Side-chain replacements in a nanobody directed at a DUF2505 protein

The target is a DUF2505 domain-containing protein from Nocardiaceae.

Target sequence: MPRPIAHSASVPASVDKVHAALVSEQYWKDRVADIGGPGAELVSITAINGTISVVISQSIPEDELPAAVTAFKKGPLVIERSESWGPFGGNRAEGKFGATVEGAPASISGTTLLEGDATSSTLSLSGTTEVKIPLFGSKIESMISEQVLALIDNEHEYTGNWIDKNL

Starting nanobody, numbered sequentially along the chain: QVQLVETGGGLVQPGGSLRLSCTASGFLLLFYNVTWYRQAPGKQRELVAVIRGLSGNTNYTDSVRGRFTISRDNTKNMVYLQMNSLKPEDTAVYYCNVKRNDSWGQGTQVTVSS

Structure prediction before any mutation:
């Protein structure tokens, strides 16, 4: 059964600046370079009319993986992630997110929400984690959800810092 | 819900060294910003050092910069704090944790005394 995943974080920046960052190609290039890790790539990015669609690949070399992972997965651990954001209006924007693990029956998908005012913003997401392995899926889903939440926390913190420096 | 385990503390003379270790079961520290904190008697818990998830970038509070080194061994799922040139002011219980985890481990006592 798919496991719910939810996250909410405050960003100490005006909501229009947060949206401006999220739909900026430079923000995504900088984020991948600064916090994506050594194997990270910006696979595709499309910024059109105040919207964005991004695909990122994050790779952990096999020699950096714990033995618990390498016992079941040979080669690098490759996570493909997608994020999109719609247009800004009414101090609000909506989006989608997803992630898959190469060579594993694991996926995350859901929706994102940006809302706020002239001084602060809230970035939220809601969705599900699903691992299609009989008998063990719910425990593994919980572990994957926790790892993804850690990445999302880092990225939201990065967003605030990026805005301070660039906008 | 996630427990981190700290080890490596002890009694040491001023100028000495210790290496603390941090590990967790059930999640990979590689993905987390892992922070070492310390709490001296009668004081609030304070940040000491951070290692960022994936990138491995580090940062330190001013009082330990140049003396302490945070590092990570992903194959062992371990984060370390190498503490050199220890001073009596470094005496505290040391904890590791990650953002949004409300559970604290028992910590590891570091005592710097003649």

All structures and changes in binding described here are computational predictions rather than experimental observations.

1. Replacing the nanobody's glycine 53 (CDR2) with leucine and arginine 100 (CDR3) with histidine is predicted to weaken binding. In the starting design, Gly53 only grazes the target's Ile35 and Asn154, while Arg100 forms a salt bridge with its Asp153. The variant has no reliably modelled pose. Leucine may crowd the site, and the shorter, mostly neutral histidine may lose the ion pair, but neither effect is isolated. The starting design remains the current lead.

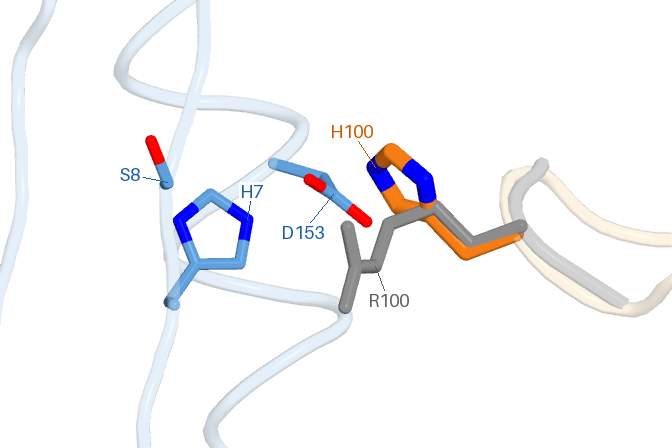
Arginine 100 to histidine near the target's His7, Ser8 and Asp153, with the variant laid onto the earlier pose, the old side chain in gray, the new in orange and target residues in blue. Throughout, dashed lines are the polar contacts of just the one model drawn; the text follows the consensus of the predictions, so the two can differ.

2. Changing asparagine 101 to serine in CDR3 gives a higher predicted affinity. Neither side chain makes steady contact with the target. Elsewhere, the nanobody's Tyr32 gains a hydrogen bond to the target's Glu146, so the benefit may be indirect, although the contacts do not show how it arises. This variant becomes the current lead.

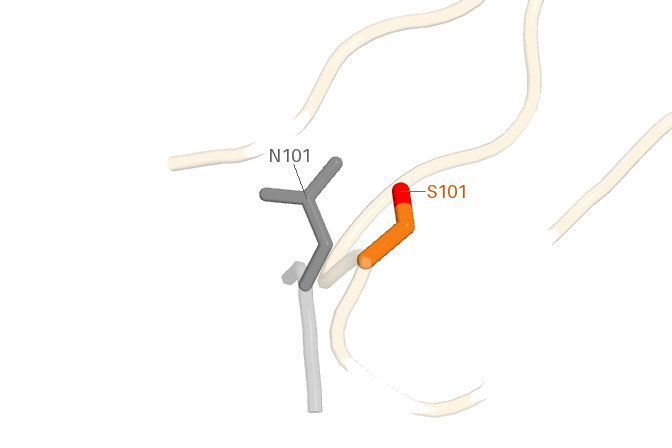
Asparagine 101 to serine, with no target residue close enough to be drawn.

3. With phenylalanine 31 changed to tyrosine in CDR1 and asparagine 57 to alanine in CDR2, the nanobody is predicted to bind far worse. Phe31 lies against the target's Ile60, Gln147 and Leu151, a largely nonpolar site between a strand and a helix, whereas Asn57 only brushes its Asp34. No dependable pose emerges for the variant. Burying a tyrosine hydroxyl could be costly, though the alanine may also contribute. Both replacements are dropped.

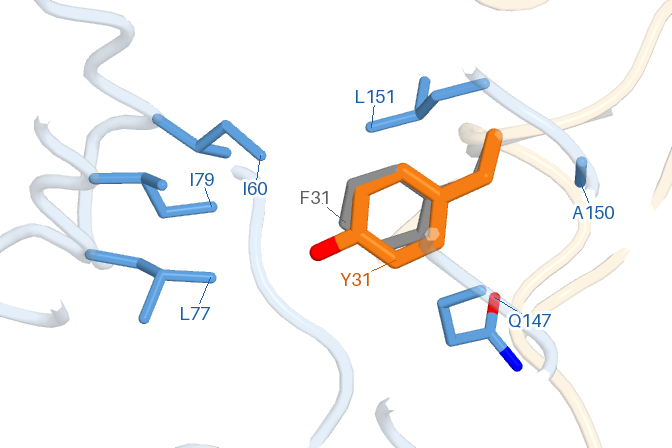
Phenylalanine 31 to tyrosine, laid onto the earlier pose, among the target's Ile60, Ile79, Gln147 and Leu151.

4. Leucine 28 to proline in CDR1, together with leucine 54 to phenylalanine in CDR2, is predicted to destabilize the complex greatly. Leu28 rests on the target's Pro66 and hydrogen-bonds through its backbone to Gln147, while Leu54 meets the target's Gly36 and Leu151. The variant's placement is uncertain. Proline restricts the backbone and lacks an amide hydrogen, and phenylalanine may be too bulky for its site, so either could be responsible. The current lead stands.

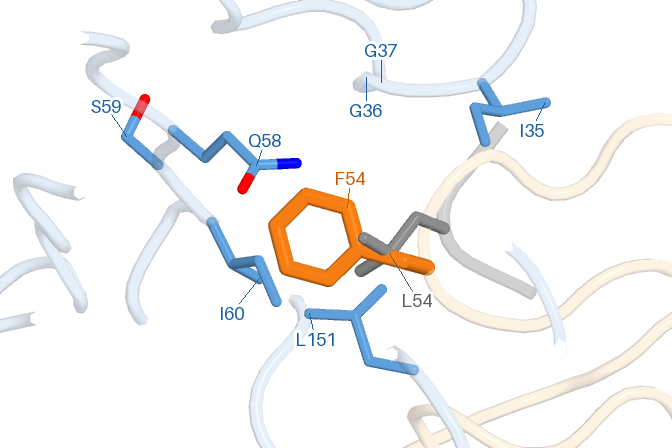
Leucine 54 to phenylalanine near the target's Ile35, Gly36, Gln58, Ile60 and Leu151.

5. The variant carrying leucine 28 to threonine and tyrosine 32 to glutamine, both in CDR1, scores above the current lead. Thr28 keeps the contact with the target's Pro66 and the backbone bond to Gln147, suggesting that a large hydrophobic side chain is unnecessary here. Gln32 bonds to the backbone of the target's Glu146, where tyrosine had both bonded to that residue and lain against it and Ala150. The nanobody's Arg100 also loses its salt bridge with Asp153. These contacts do not readily explain the gain, and both replacements are carried forward.

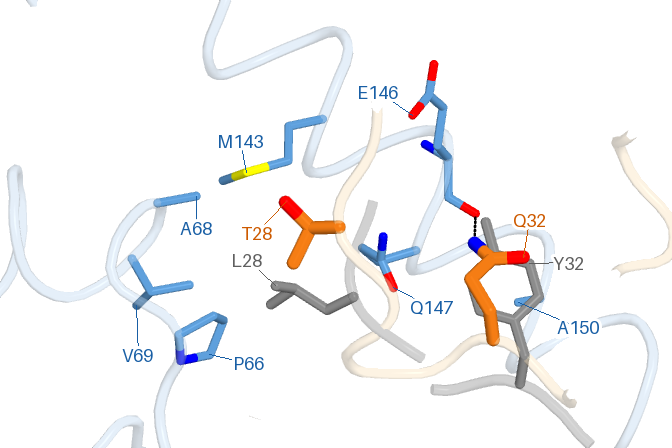
Leucine 28 to threonine and tyrosine 32 to glutamine beside the target's Pro66, Met143, Glu146, Gln147 and Ala150.

6. Predicted affinity is much lower when asparagine 33 (CDR1) and lysine 99 (CDR3) both become glycine. In the current lead, Asn33 hydrogen-bonds to the target's Asn154, and Lys99 forms a salt bridge with the neighboring Asp153. Glycine can supply neither side-chain interaction and may also loosen the loops, which could explain why the variant finds no convincing pose. Neither replacement is kept.

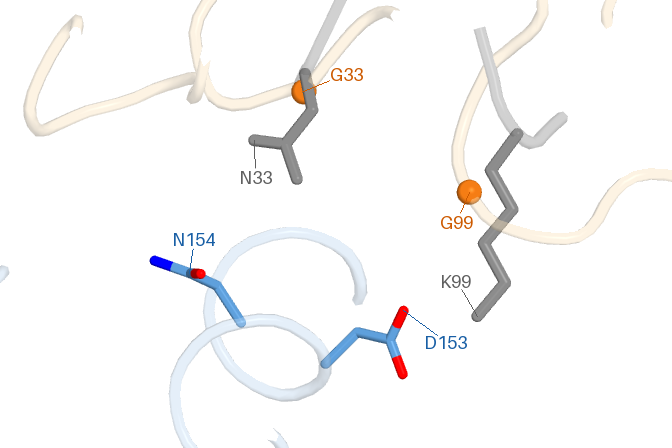
Lysine 99 to glycine and asparagine 33 to glycine opposite the target's Asp153 and Asn154.

7. Two CDR2 replacements, serine 55 to asparagine and asparagine 57 to threonine, together score far below the current lead. Ser55 had rested on the target's Ile35, and Asn57 had bonded to the backbone of Asp34. Asn55 now takes over that bond, leaving Thr57 without a steady partner. The nanobody's Leu54 loses Gly36 and its Thr28 loses Pro66, while Thr28 and Gln32 gain contacts with the target's Gln147. Moving the hydrogen bond apparently does not preserve the fit, and the pair is discarded.

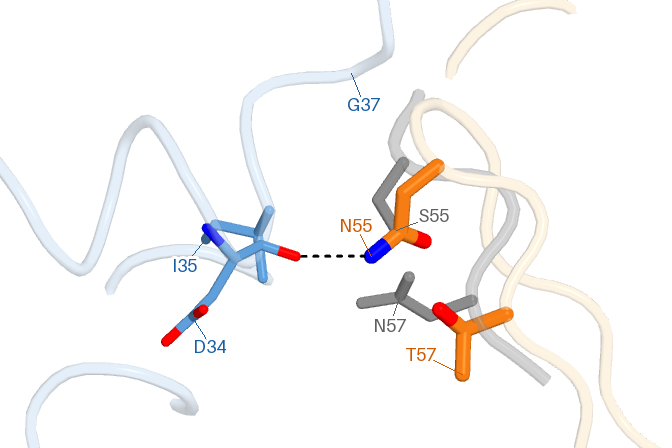
Serine 55 to asparagine and asparagine 57 to threonine beside the target's Asp34, Ile35 and Gly37.

8. Arginine 52 to glutamate in CDR2 leaves predicted binding about the same. Arg52 makes a hydrogen bond to the target's Asn154 and a salt bridge with Glu157, whereas Glu52 only skims Ile35 and Asn154. The contacts do not explain why a charge reversal costs so little, but the result suggests that these bonds bring little net benefit. The current lead keeps its arginine.

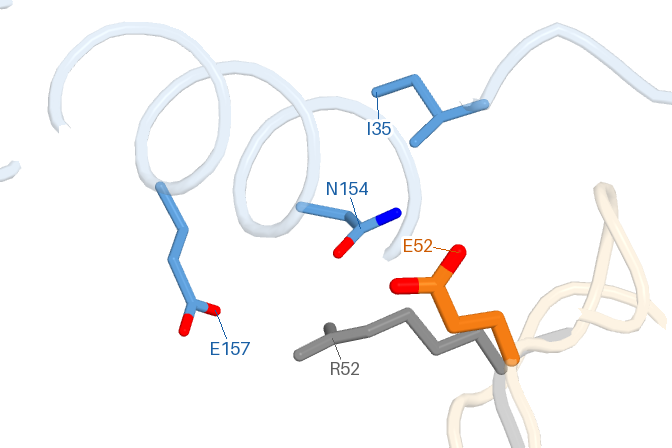
Arginine 52 to glutamate near the target's Ile35, Asn154 and Glu157.

9. Serine 55 to methionine in CDR2 is predicted to destabilize the complex severely. Serine sits against the target's Ile35, where a helix gives way to a loop, and the methionine variant cannot be placed with confidence. A hydrophobic side chain might seem suited to an isoleucine neighbor, but there is probably too little room, a reading that also fits the asparagine in trial 7. Ser55 is retained.

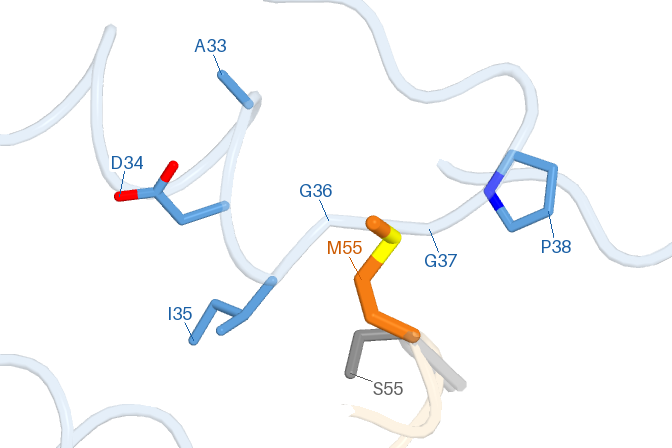
Serine 55 to methionine beside the target's stretch from Ala33 to Pro38.

10. Combining phenylalanine 31 to glutamate (CDR1) with arginine 52 to histidine (CDR2) gives a design predicted to bind much worse. Phe31 now nestles among the target's Ile60, Ile79, Gln147 and Leu151, with a backbone bond to Gln147, while Arg52 reaches Asn154 and Glu157. The variant has no well-defined pose. Since Arg52's bonds were dispensable in trial 8, a charge in the nonpolar site is the likelier cause, though histidine is not tested alone. The current lead is unchanged.

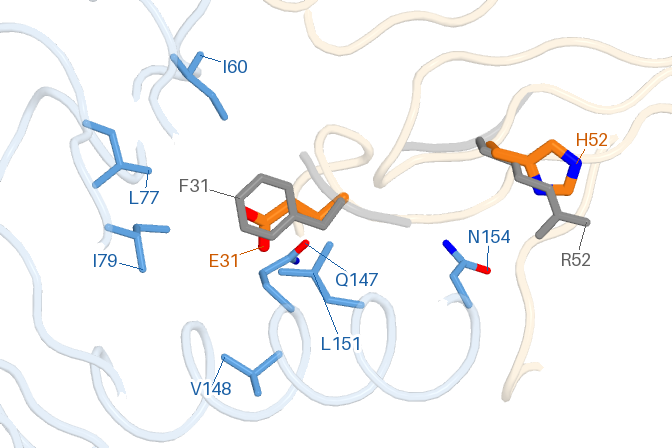
Phenylalanine 31 to glutamate and arginine 52 to histidine, laid onto the earlier pose, near the target's Ile60, Ile79, Leu151 and Asn154.

11. Leucine 30 to isoleucine and glutamine 32 to asparagine, both in CDR1, lower predicted affinity sharply. Leu30 lies on the target's Ile60 and Pro66, and Gln32 reaches the backbone of Glu146. The variant does not settle into a trustworthy pose. Both changes are conservative, but isoleucine branches closer to the backbone and asparagine is one methylene shorter, so either might spoil a close fit. Both are set aside.

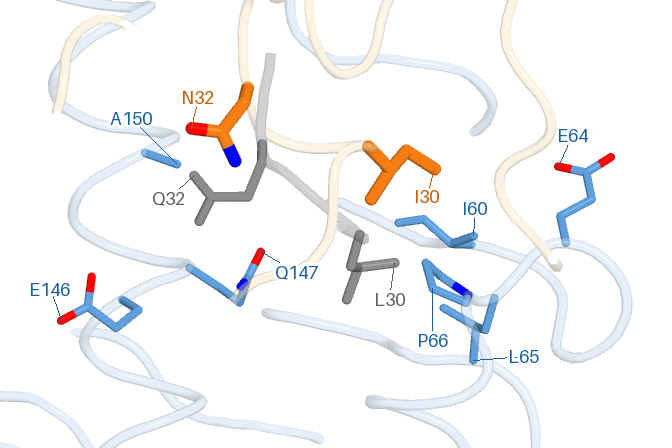
Leucine 30 to isoleucine and glutamine 32 to asparagine near the target's Ile60, Pro66, Glu146 and Gln147.

12. A variant with leucine 29 to methionine (CDR1) and arginine 100 to histidine (CDR3) scores below the current lead. Leu29 has only a marginal contact with the target's Gln147, and Met29 has no steady one. Arg100, by now paired with the target's Glu146, gives way to a histidine that touches and hydrogen-bonds to Asp153. The nanobody's Gln32 also loses its bond to the Glu146 backbone. As in trial 1, histidine may be a poor substitute for a long cation, though again it is not the only change. The variant is not adopted.

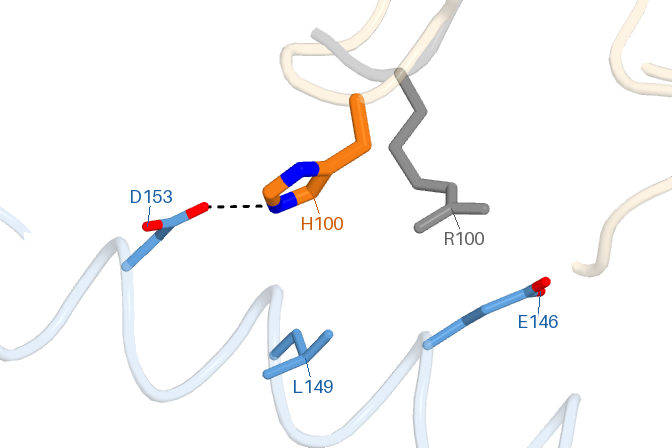
Arginine 100 to histidine beside the target's Glu146, Leu149 and Asp153.

13. With phenylalanine 31 to arginine as its only replacement, in CDR1, the nanobody is predicted to bind far worse. The ring that filled the space between the target's Ile60, Ile79 and Leu151 is gone, and no credible pose remains. This isolates the importance of the position and, with the tyrosine and glutamate variants, suggests a site that resists polar groups whatever their charge. Phe31 stays.

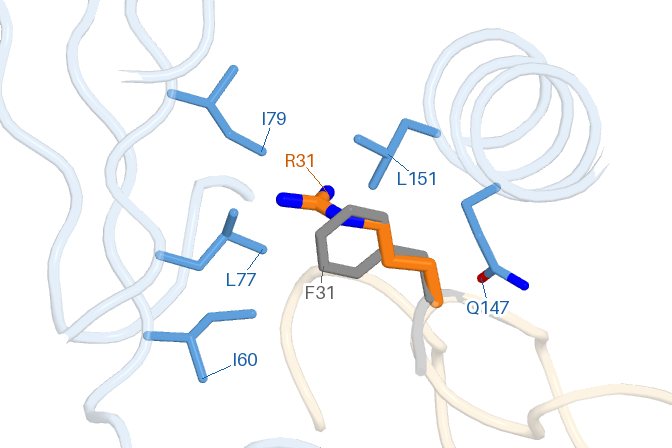
Phenylalanine 31 to arginine, laid onto the earlier pose, among the target's Ile60, Leu77, Ile79, Gln147 and Leu151.

14. Predicted affinity falls steeply on changing lysine 99 to asparagine in CDR3. Lys99 lies against the target's Asp153 and forms a salt bridge with it, whereas the shorter, neutral Asn99 makes no lasting contact. The nanobody's Arg100 picks up a salt bridge with Asp153 but no longer rests on Glu146. This suggests that one cation does not adequately cover both acidic residues in this design, and Lys99 is kept.

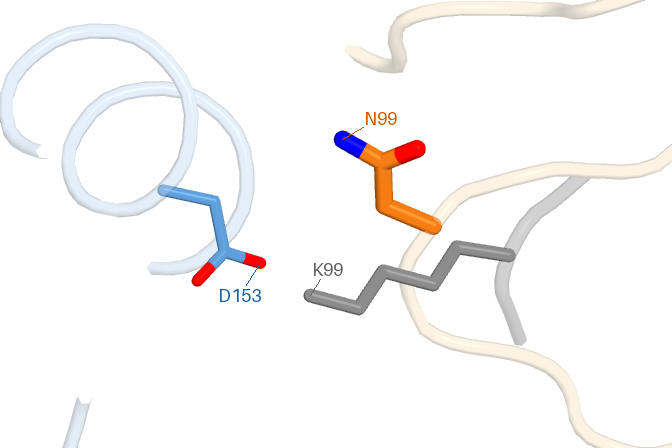
Lysine 99 to asparagine opposite the target's Asp153.

15. Replacing both arginine 52 and asparagine 57 with serine in CDR2 is predicted to destabilize the complex substantially. Ser52 gives up the bonds to the target's Asn154 and Glu157, and Ser57 loses the bond to the Asp34 backbone. The nanobody's Thr28 shifts from Pro66 to Gln147, its Gln32 gains a bond to Gln147, and its Arg100 no longer lies against Glu146. Given trials 7 and 8, losing Asn57 is the more plausible cause, although it is never replaced alone. The current lead is retained.

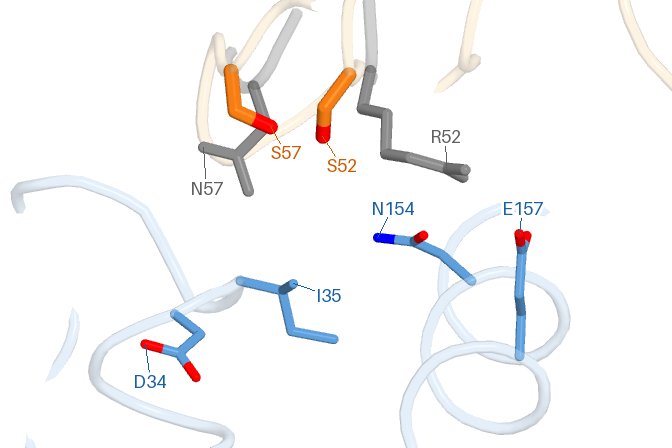
Arginine 52 to serine and asparagine 57 to serine near the target's Asp34, Ile35, Asn154 and Glu157.

16. Glutamine 32 to asparagine in CDR1, made alone, is predicted to bind worse. The hydrogen bond to the backbone of the target's Glu146 disappears, and Asn32 makes only glancing contact with Gln147 and Ala150. Tyrosine and glutamine both reach Glu146, so length probably matters. The loss is milder than in trial 11, suggesting that Ile30 added to the penalty there. Gln32 remains in place.

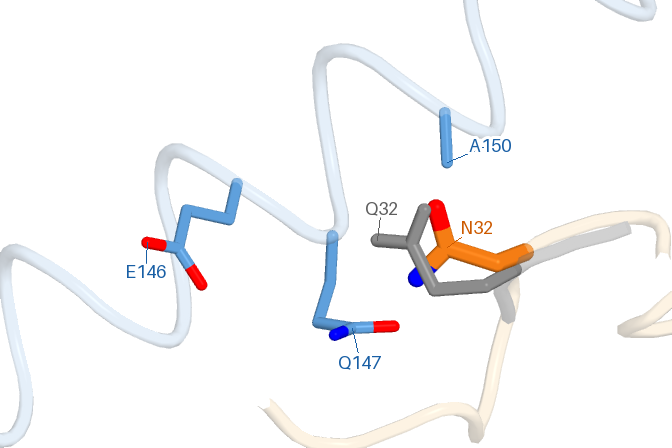
Glutamine 32 to asparagine beside the target's Glu146, Gln147 and Ala150.

17. Asparagine 33 to arginine (CDR1), with arginine 52 to lysine (CDR2), is predicted to stabilize the complex. Both positions give up hydrogen bonds to the target's Asn154, but Arg33 gains a salt bridge with Glu157 and Lys52 preserves one. The nanobody's Gln32 gains a bond to Gln147, and its Arg100 now touches Ala150. Meanwhile, Leu54 leaves the target's Gly36 and Leu151, and Lys99 no longer lies against Asp153. The added positive charge near Glu157 is a plausible source of the gain, though neither replacement is tested alone. This variant becomes the current lead.

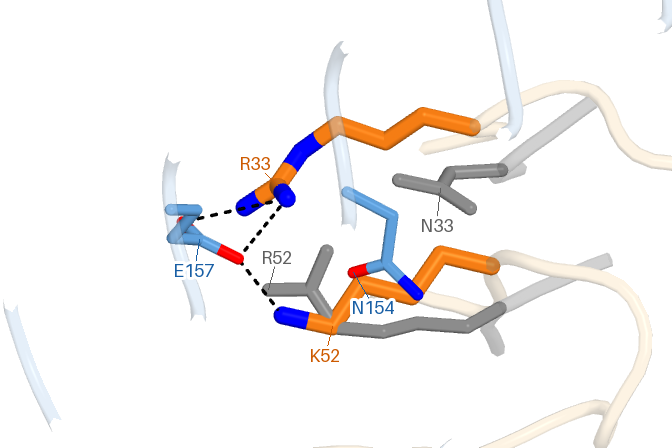
Arginine 52 to lysine and asparagine 33 to arginine facing the target's Asn154 and Glu157.

The best design overall is that of trial 17, which is predicted to bind far better than the starting nanobody and has a confidently modelled interface. It carries leucine 28 to threonine, tyrosine 32 to glutamine, asparagine 33 to arginine, arginine 52 to lysine and asparagine 101 to serine.

Final sequence: QVQLVETGGGLVQPGGSLRLSCTASGFTLLFQRVTWYRQAPGKQRELVAVIKGLSGNTNYTDSVRGRFTISRDNTKNMVYLQMNSLKPEDTAVYYCNVKRSDSWGQGTQVTVSS

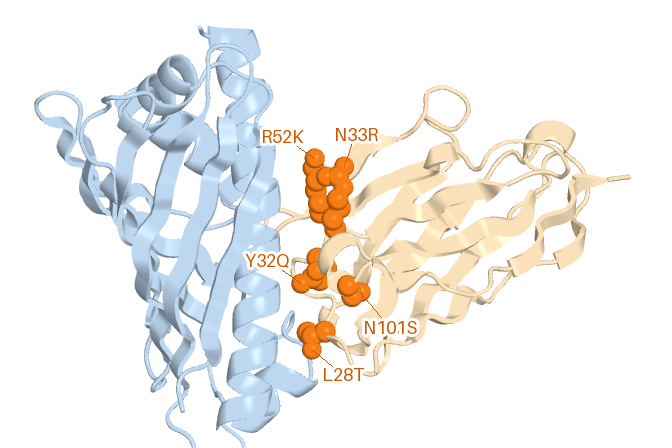
The whole final complex, with the target in pale blue, the nanobody in pale orange and the side chains that differ from the start as orange spheres.

Against this target, the predictions favor a nonpolar anchor flanked by hydrogen bonds and positive charges. The nanobody's Phe31 fills the site formed by the target's Ile60, Ile79, Gln147 and Leu151, with Leu30 and Leu54 also covering Ile60. Around the target's Glu146 and Gln147, the favored arrangement has backbone bonds from nanobody positions 28 and 31 and a polar side chain at 32 with the reach of glutamine. Beside the target's Asp34 and Ile35, it has a small residue at 55 and probably asparagine at 57.

Along the acidic helix, the predictions favor long cations: Arg33 toward the target's Glu157, and Arg100 toward its Glu146 and Asp153. Lys52 also pairs with Glu157, although that position tolerated a charge reversal. Lys99 is worth keeping because its replacement was so costly, even though it is not among the final design's main contacts. The predictions disfavor polar or charged groups at 31, bulk at 55, a shortened side chain at 32 and loss of charge at 99. On the weaker evidence of paired replacements, they also argue against proline at 28, isoleucine at 30, phenylalanine at 54 and histidine at 100.